Minibinder design against a Klenkia universal stress protein

Target, a universal stress protein from Klenkia (possibly one domain of it): MELGQVDGSWPGADAWLVCGVSGSPNSRAALRWALREAAERDAKVMAVRVWAGGAAAARAECERDLVATVRAAVQDTGVRGRTWVRLLDGDPDGVLAALAEEADLLVLGSHEVSHGG

Starting binder, 89 residues: MKTLKELTKEFLKNGKEKYELPEGVTVYVEDGFVIVEYEDIEDGYYVIDKDGNVYLYDEELFLNLEFLTPEQQKKAKKLLKKALEKVLQ

The predicted pose of the binder on its target:
């Protein structure tokens, strides 16, 4: 099964960890853990936030927050060159479940919903 | 006219090696991705997957092209299509 198949299926043949990034402290800790685990396994990380809808300005703010959050985790862990970032539209549970079907590991914080509405 | 996705799939299937184009553009395959490097883009490059999704490698992250402004996205997609059309002709 492809990863919930949107045209954003998994790049390449490498091992992947999918990490949901809600911006919560637990989510940020999960991302740092995922980065360290990926380094140990020689795997890639797909850092994902799901956008459930809202105003364009709120989506743009969510995009900036997501990138800043992931960049901070890379800085904190020193794990570089293996992190891919996406903001996906849809139902958070459904999108993450579909991505997990094709990943080697799914890493989650306590609350994974992002929207501007 | 072929889409970026169609061009990418064709290059992945039929491209055999690294292509160096005029104007400092290099196109190759790595780990199942099409890589496009532009000499004038310092410390960055584009990555295109088999589904036509485009990422920019910038500041330690592979950012989906959607994180760029719409103008930047259109410009990038136009440049990438042109590069792939040249290597596939």
């Amino acid at each position: 099964m492809e990863l919930g198949q949107v045209d954003g299926s998994w790049p390449g043949a490498d091992a992947w960890l999918v990490c949901g990034v809600s911006g919560s402290p637990n989510s940020r800790a999960a991302l740092r853990w995922a980065l360290r685990e990926a380094a140990e396994r020689d795997a890639k990380v797909m850092a994902v936030r799901v956008w459930a809808g809202g105003a364009a300005a709120a989506r743009a703010e969510c995009e900036r927050d997501l990138v800043a959050t992931v960049r901070a985790a890379v800085q904190d862990t020193g794990v570089r060159g293996r992190t891919w970032v996406r903001l996906l539209d849809g139902d958070p549970d459904g999108v993450l479940a579909a991505l997990a079907e094709e990943a080697d590991l799914l890493v989650l914080g306590s609350h994974e919903v992002s929207h501007g509405g | 006219m072929k889409t970026l996705k169609e061009l990418t799939k064709e290059f992945l299937k039929n491209g055999k090696e690294k292509y160096e184009l005029p104007e400092g553009v290099t196109v190759y395959v790595e780990d199942g991705f099409v890589i496009v490097e532009y000499e004038d883009i310092e410390d960055g490059y584009y990555v295109i997957d088999k589904d036509g999704n485009v990422y920019l490698y910038d500041e330690e992250l592979f950012l989906n092209l959607e994180f760029l402004t719409p103008e930047q996205q259109k410009k990038a997609k136009k440049l990438l299509k042109k590069a792939l059309e040249k290597v596939l002709q």

The target site centers on a strand, Thr83 to Leu87, and a neighboring helix bearing Glu63, Leu66, Val67, Val70, Arg71, Val74 and Gln75. The Arg80–Gly81–Arg82 loop leads into the strand, and Asp14, Trp16, Lys44 and Met46 complete the site. All structures here are models, and every statement about binding is a prediction from the modeled interface rather than a measurement. Each step makes a substitution in the template, the best binder so far, and is compared with it.

Step 1. L61I changes a binder loop leucine that packs against target Val70, Arg71, Thr83 and Val85. The variant is predicted to bind better and becomes the template. Ile61 touches only Val70 and Arg71, but binder Glu60 gains a backbone hydrogen bond with target Gly81. The branched side chain may let the loop settle more favorably while keeping a hydrophobic contact.

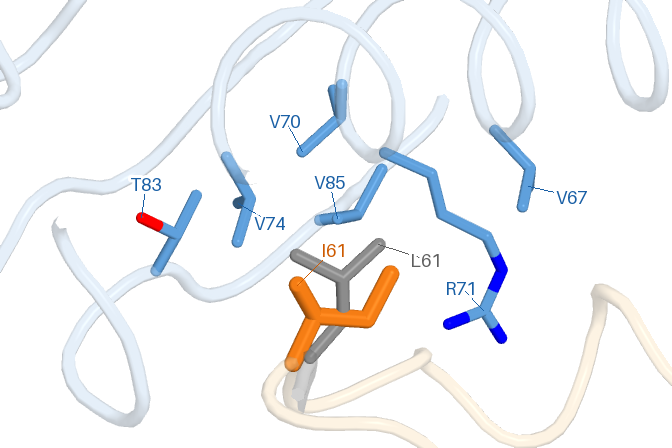
L61I near target Val70, Arg71, Thr83 and Val85, with the old side chain in gray, the new one in orange and target residues in blue. These views use one predicted model apiece and draw its polar contacts as dashes; some don't hold up in repeat predictions, and the text doesn't count them.

Step 2. F33L replaces a binder strand phenylalanine that rests on target Trp84. Predicted binding is about the same, and the template stays. Leu33 only grazes target Lys44 and Trp84, which suggests that close aromatic packing from this position adds little.

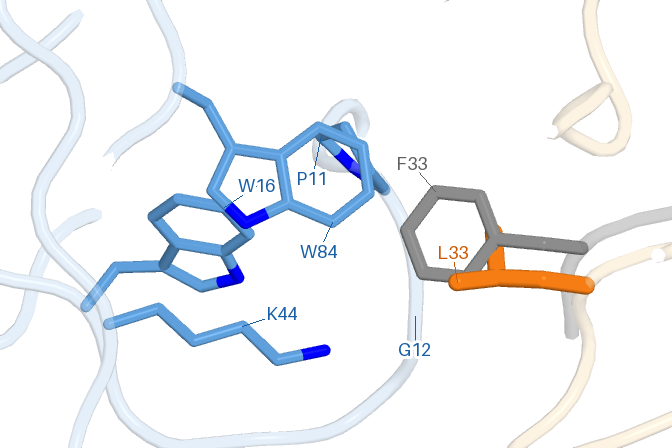
F33L with target Trp16, Lys44 and Trp84.

Step 3. K18S shortens a binder loop lysine that has no persistent contact with the target. Predicted binding hardly changes, so Lys18 is retained. Ser18 makes no lasting contact either, as expected outside the interface. Binder Asp31 is no longer close to the like-charged target Asp14, with no evident benefit.

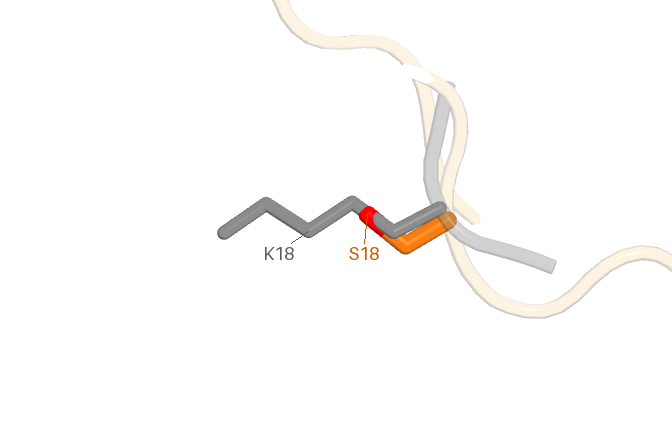
K18S, with the old binder laid onto the new pose and no target residue close enough to draw.

Step 4. I61G removes the binder side chain that lies against target Val70 and Arg71. The variant is predicted to bind far more weakly and is dropped. The model cannot place it on the target with confidence. Glycine probably both removes a hydrophobic anchor and loosens the loop.

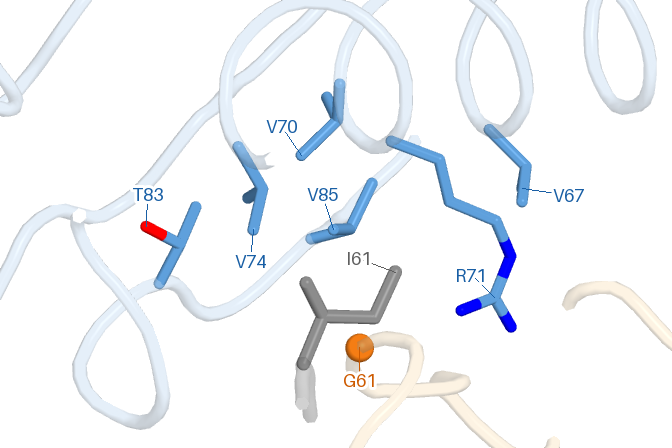
I61G laid onto the earlier design's pose, near target Val70, Arg71 and Val85.

Step 5. N64H alters a binder strand residue whose backbone hydrogen-bonds with that of target Val85. The substitution is predicted to stabilize the complex and is carried forward. His64 keeps the backbone pairing and also packs against target Arg86. A flat, polar imidazole plausibly suits an arginine neighbor, since it can both pack and accept a hydrogen bond.

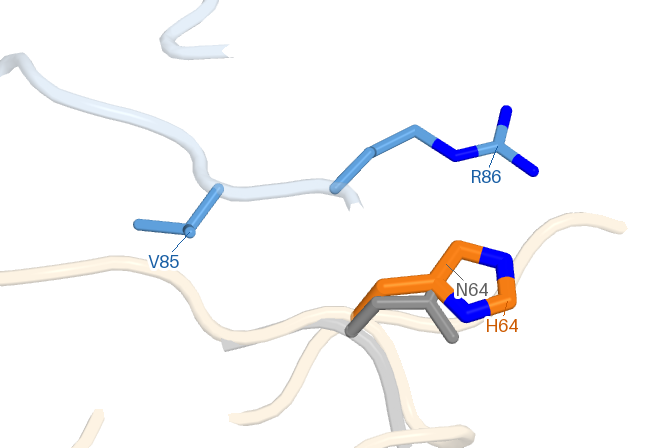
N64H beside target Val85 and Arg86.

Step 6. F67Y adds a hydroxyl to a binder loop ring that contacts target Glu63, Leu66, Val67, Val85, Arg86 and Leu87. Binding is predicted to be much worse, so Phe67 stays. Tyr67 hydrogen-bonds to the target Leu87 backbone and still touches Glu63 and Arg86, but leaves Leu66, Val67 and Val85. Binder Tyr55 gains a hydrogen bond to target Arg86, while binder Glu60, His64 and Glu66 lose theirs to the target backbone. The hydroxyl seems to pull the ring off its hydrophobic patch and disturb the pairing nearby.

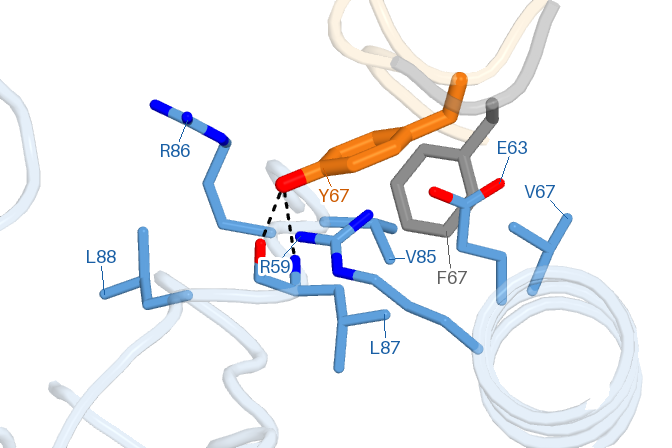
F67Y among target Glu63, Val67, Val85, Arg86 and Leu87.

Step 7. H64F replaces the binder histidine that pairs with target Val85 and packs against Arg86. This is predicted to destabilize the complex, and the template is unchanged. Phe64 keeps both contacts, but binder Glu66 loses its hydrogen bond to the target Leu87 backbone. Packing a ring against Arg86 is apparently not enough, and histidine's polarity or smaller size may matter.

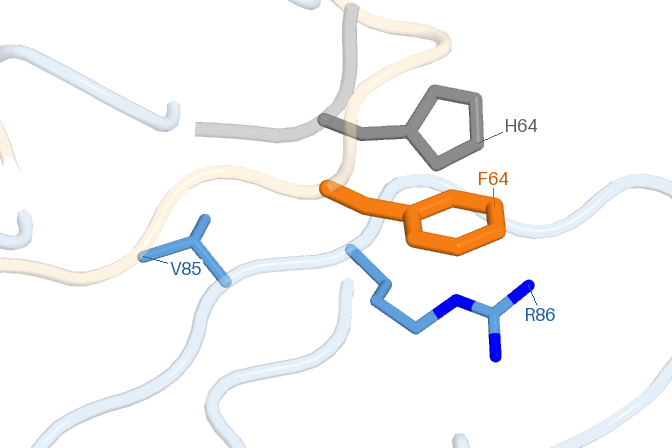
H64F beside target Val85 and Arg86.

Step 8. D31W replaces a binder loop aspartate that, in the current template, forms a salt bridge with target Lys44. The complex is predicted to be about as stable as before, and Asp31 remains. Trp31 packs against the same lysine. Either the packing offsets the lost charge pair, or neither contributes much.

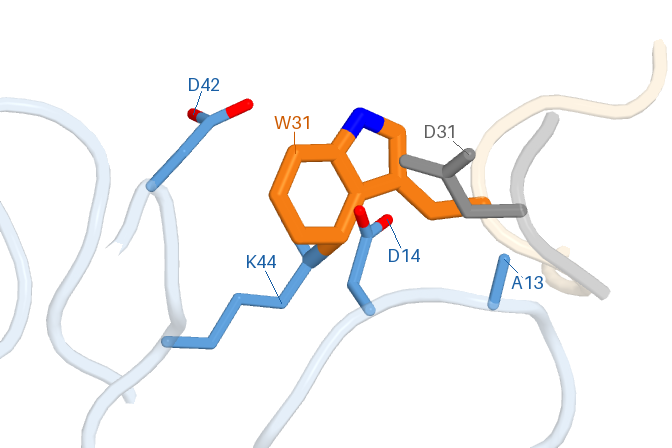
D31W near target Asp14 and Lys44.

Step 9. E60R reverses the charge of a binder loop residue that touches target Val74 and Arg80 and makes a backbone hydrogen bond with Gly81. The variant is predicted to bind far worse and is set aside. No reliable bound arrangement emerges. Repulsion is a likely cause, since the new arginine would sit near target Arg80 and Arg71.

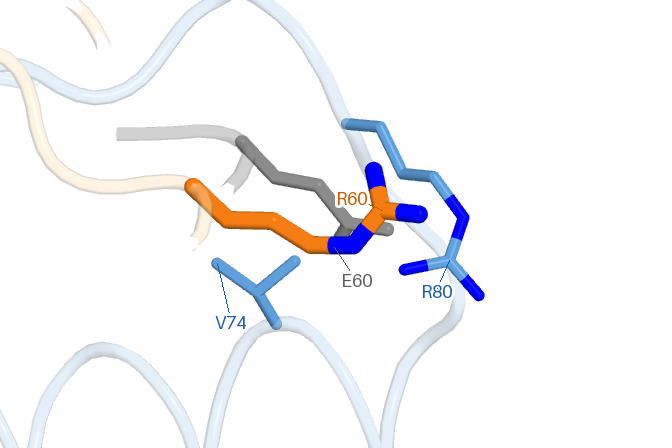
E60R with target Val74 and Arg80.

Step 10. Y55F removes the hydroxyl from a binder strand tyrosine lying against target Trp84 and Arg86. There is no appreciable change in predicted binding, and the template keeps Tyr55. Phe55 touches the same residues, so the ring appears to provide the useful contact.

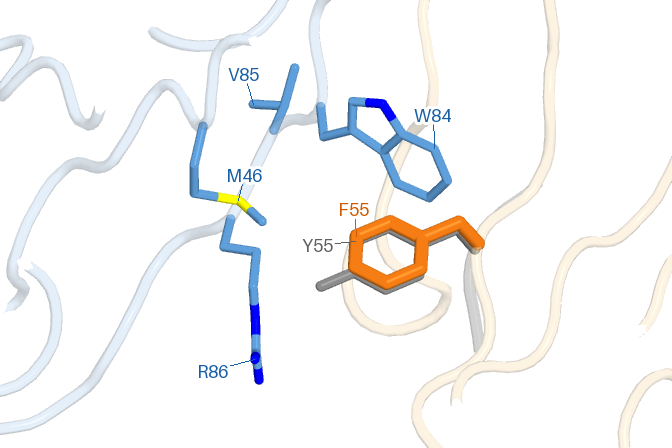
Y55F near target Met46, Trp84 and Arg86.

Step 11. N53H changes a binder strand asparagine that hydrogen-bonds to target Arg86. The variant is predicted to bind about equally well and is not adopted. His53 packs against Arg86 instead, apparently an even trade.

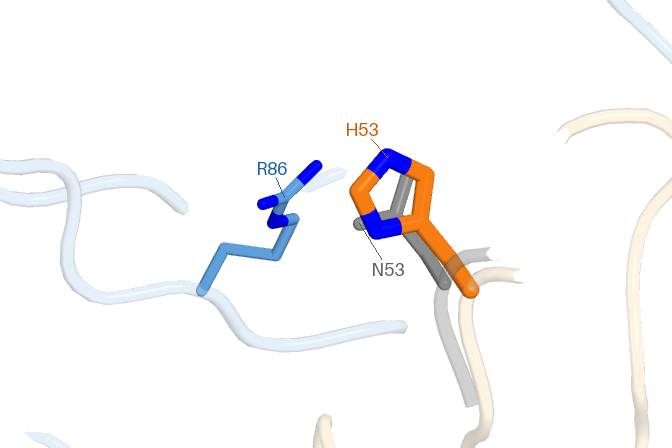
N53H beside target Arg86.

Step 12. Y55W enlarges the binder ring that packs against target Trp84 and Arg86. The variant is predicted to bind more tightly and becomes the template. Trp55 keeps those contacts and reaches target Met46, although binder Phe67 loses contact with target Leu66. The broader indole probably covers hydrophobic surface that neither tyrosine nor phenylalanine reaches.

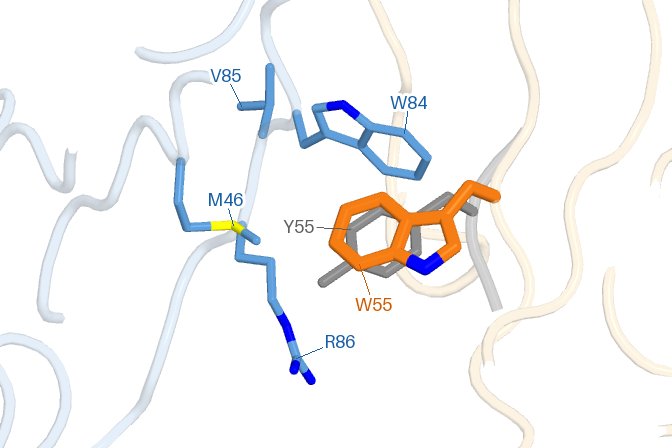
Y55W near target Met46, Trp84 and Arg86.

Step 13. F62R replaces a binder strand phenylalanine that packs against target Gly81 and Trp84 while its backbone pairs with Thr83 and Val85. The substitution is predicted to destabilize the complex severely and is rejected. Arg62 preserves the pairing and the Trp84 contact, and hydrogen-bonds to the Gly81 backbone instead of packing there. A flexible, charged chain is probably a poor stand-in for the ring, especially near target Arg80 and Arg82.

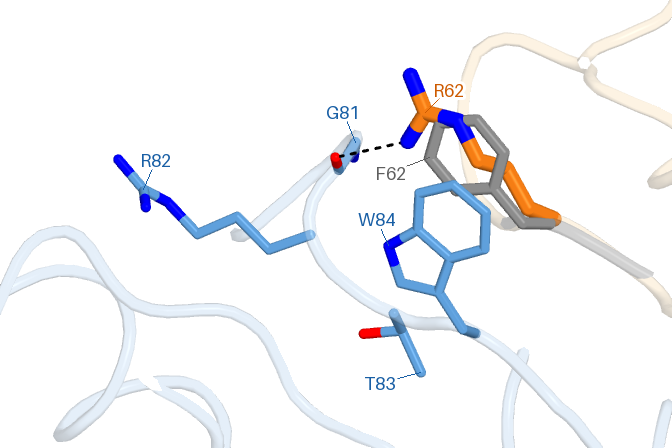
F62R with target Gly81, Arg82, Thr83 and Trp84.

Step 14. I61T changes the binder isoleucine, which now touches target Arg71 and Val85. Weaker binding is predicted, so Ile61 is kept. Thr61 touches only Val85, while binder Phe67 regains target Leu66. Threonine is branched like isoleucine but smaller and polar, suggesting that this position also needs hydrophobic bulk.

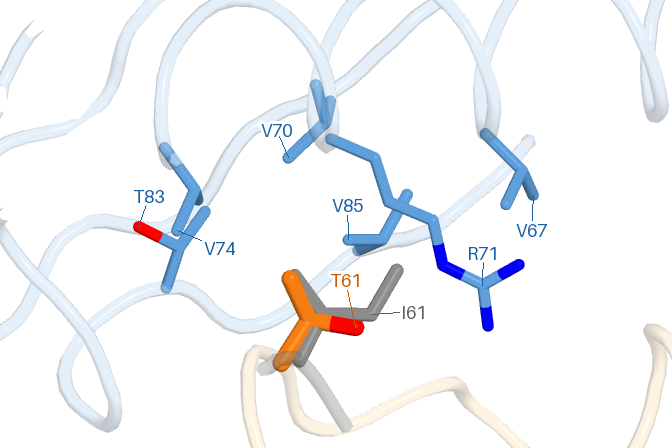
I61T near target Val70, Arg71 and Val85.

Step 15. F62M replaces the binder ring that lies against target Gly81 and Trp84. The variant is predicted to bind worse, and the template stands. Met62 keeps the backbone pairing and touches Trp84, but loses Gly81. Like arginine, it fails to pack there, which suggests that a flat ring fits better than a flexible chain, even a nonpolar one.

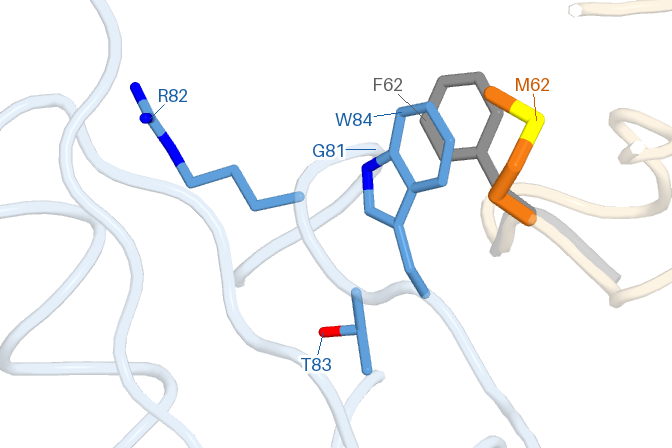
F62M with target Gly81, Thr83 and Trp84.

Step 16. E60R is applied to the template containing Trp55. Here binder Glu60 forms salt bridges with target Arg71 and Arg80, touches Val74, and hydrogen-bonds to Gln75 and the Gly81 backbone. The variant is predicted to bind much more weakly, and Glu60 stays. As in step 9, the model finds no dependable placement. The reversal likely turns attraction to the target arginines into repulsion.

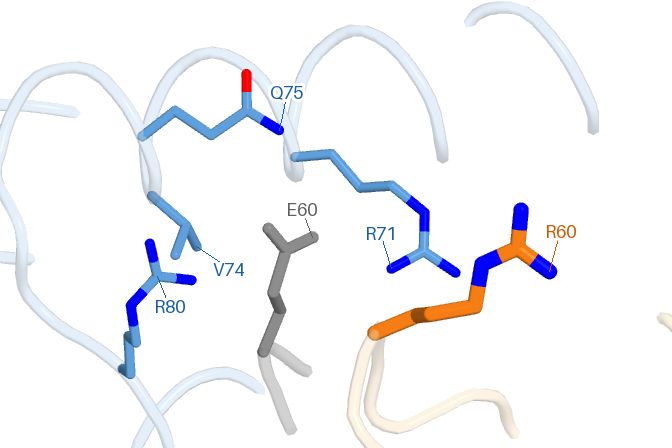
E60R laid onto the earlier design's pose, near target Arg71, Val74, Gln75 and Arg80.

The best design overall carries Y55W+L61I+N64H. It is predicted to bind far better than the starting binder, and its interface is modeled with confidence.

Final binder: MKTLKELTKEFLKNGKEKYELPEGVTVYVEDGFVIVEYEDIEDGYYVIDKDGNVWLYDEEIFLHLEFLTPEQQKKAKKLLKKALEKVLQ

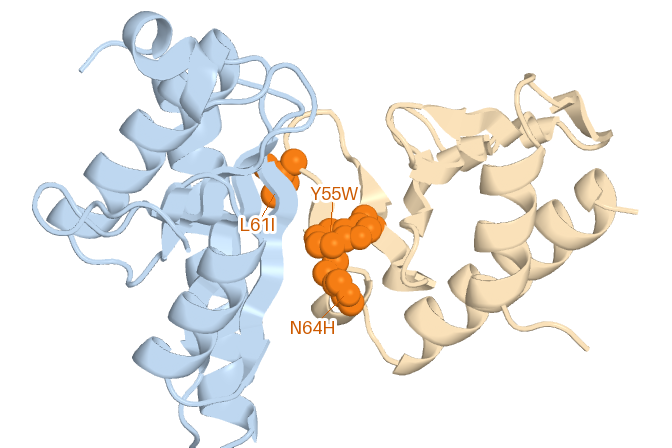
The final complex, with the target in pale blue, the binder in pale orange and the side chains that differ from the start as orange spheres.

For this target, the predictions favor a binder strand that pairs through positions 62 and 64 with the backbone of target Thr83 and Val85, with well-fitted side chains on both sides. On the helix side, they favor isoleucine at binder position 61, near target Arg71 and Val85, and phenylalanine at 67, against target Val67, Val85 and Leu87. Binder Leu63 also packs here but is untested. On the other side, they favor phenylalanine at 62 against target Gly81 and Trp84, tryptophan at 55 to reach target Met46, and histidine at 64 beside target Arg86. Binder position 60 is best kept as glutamate, facing target Arg71 and Arg80.

The predictions argue against arginine at binder position 60 or 62, methionine at 62, a small or polar residue at 61, phenylalanine at 64 and an added hydroxyl at 67. Binder positions 18, 31, 33 and 53 tolerate the substitutions tried, with no predicted gain.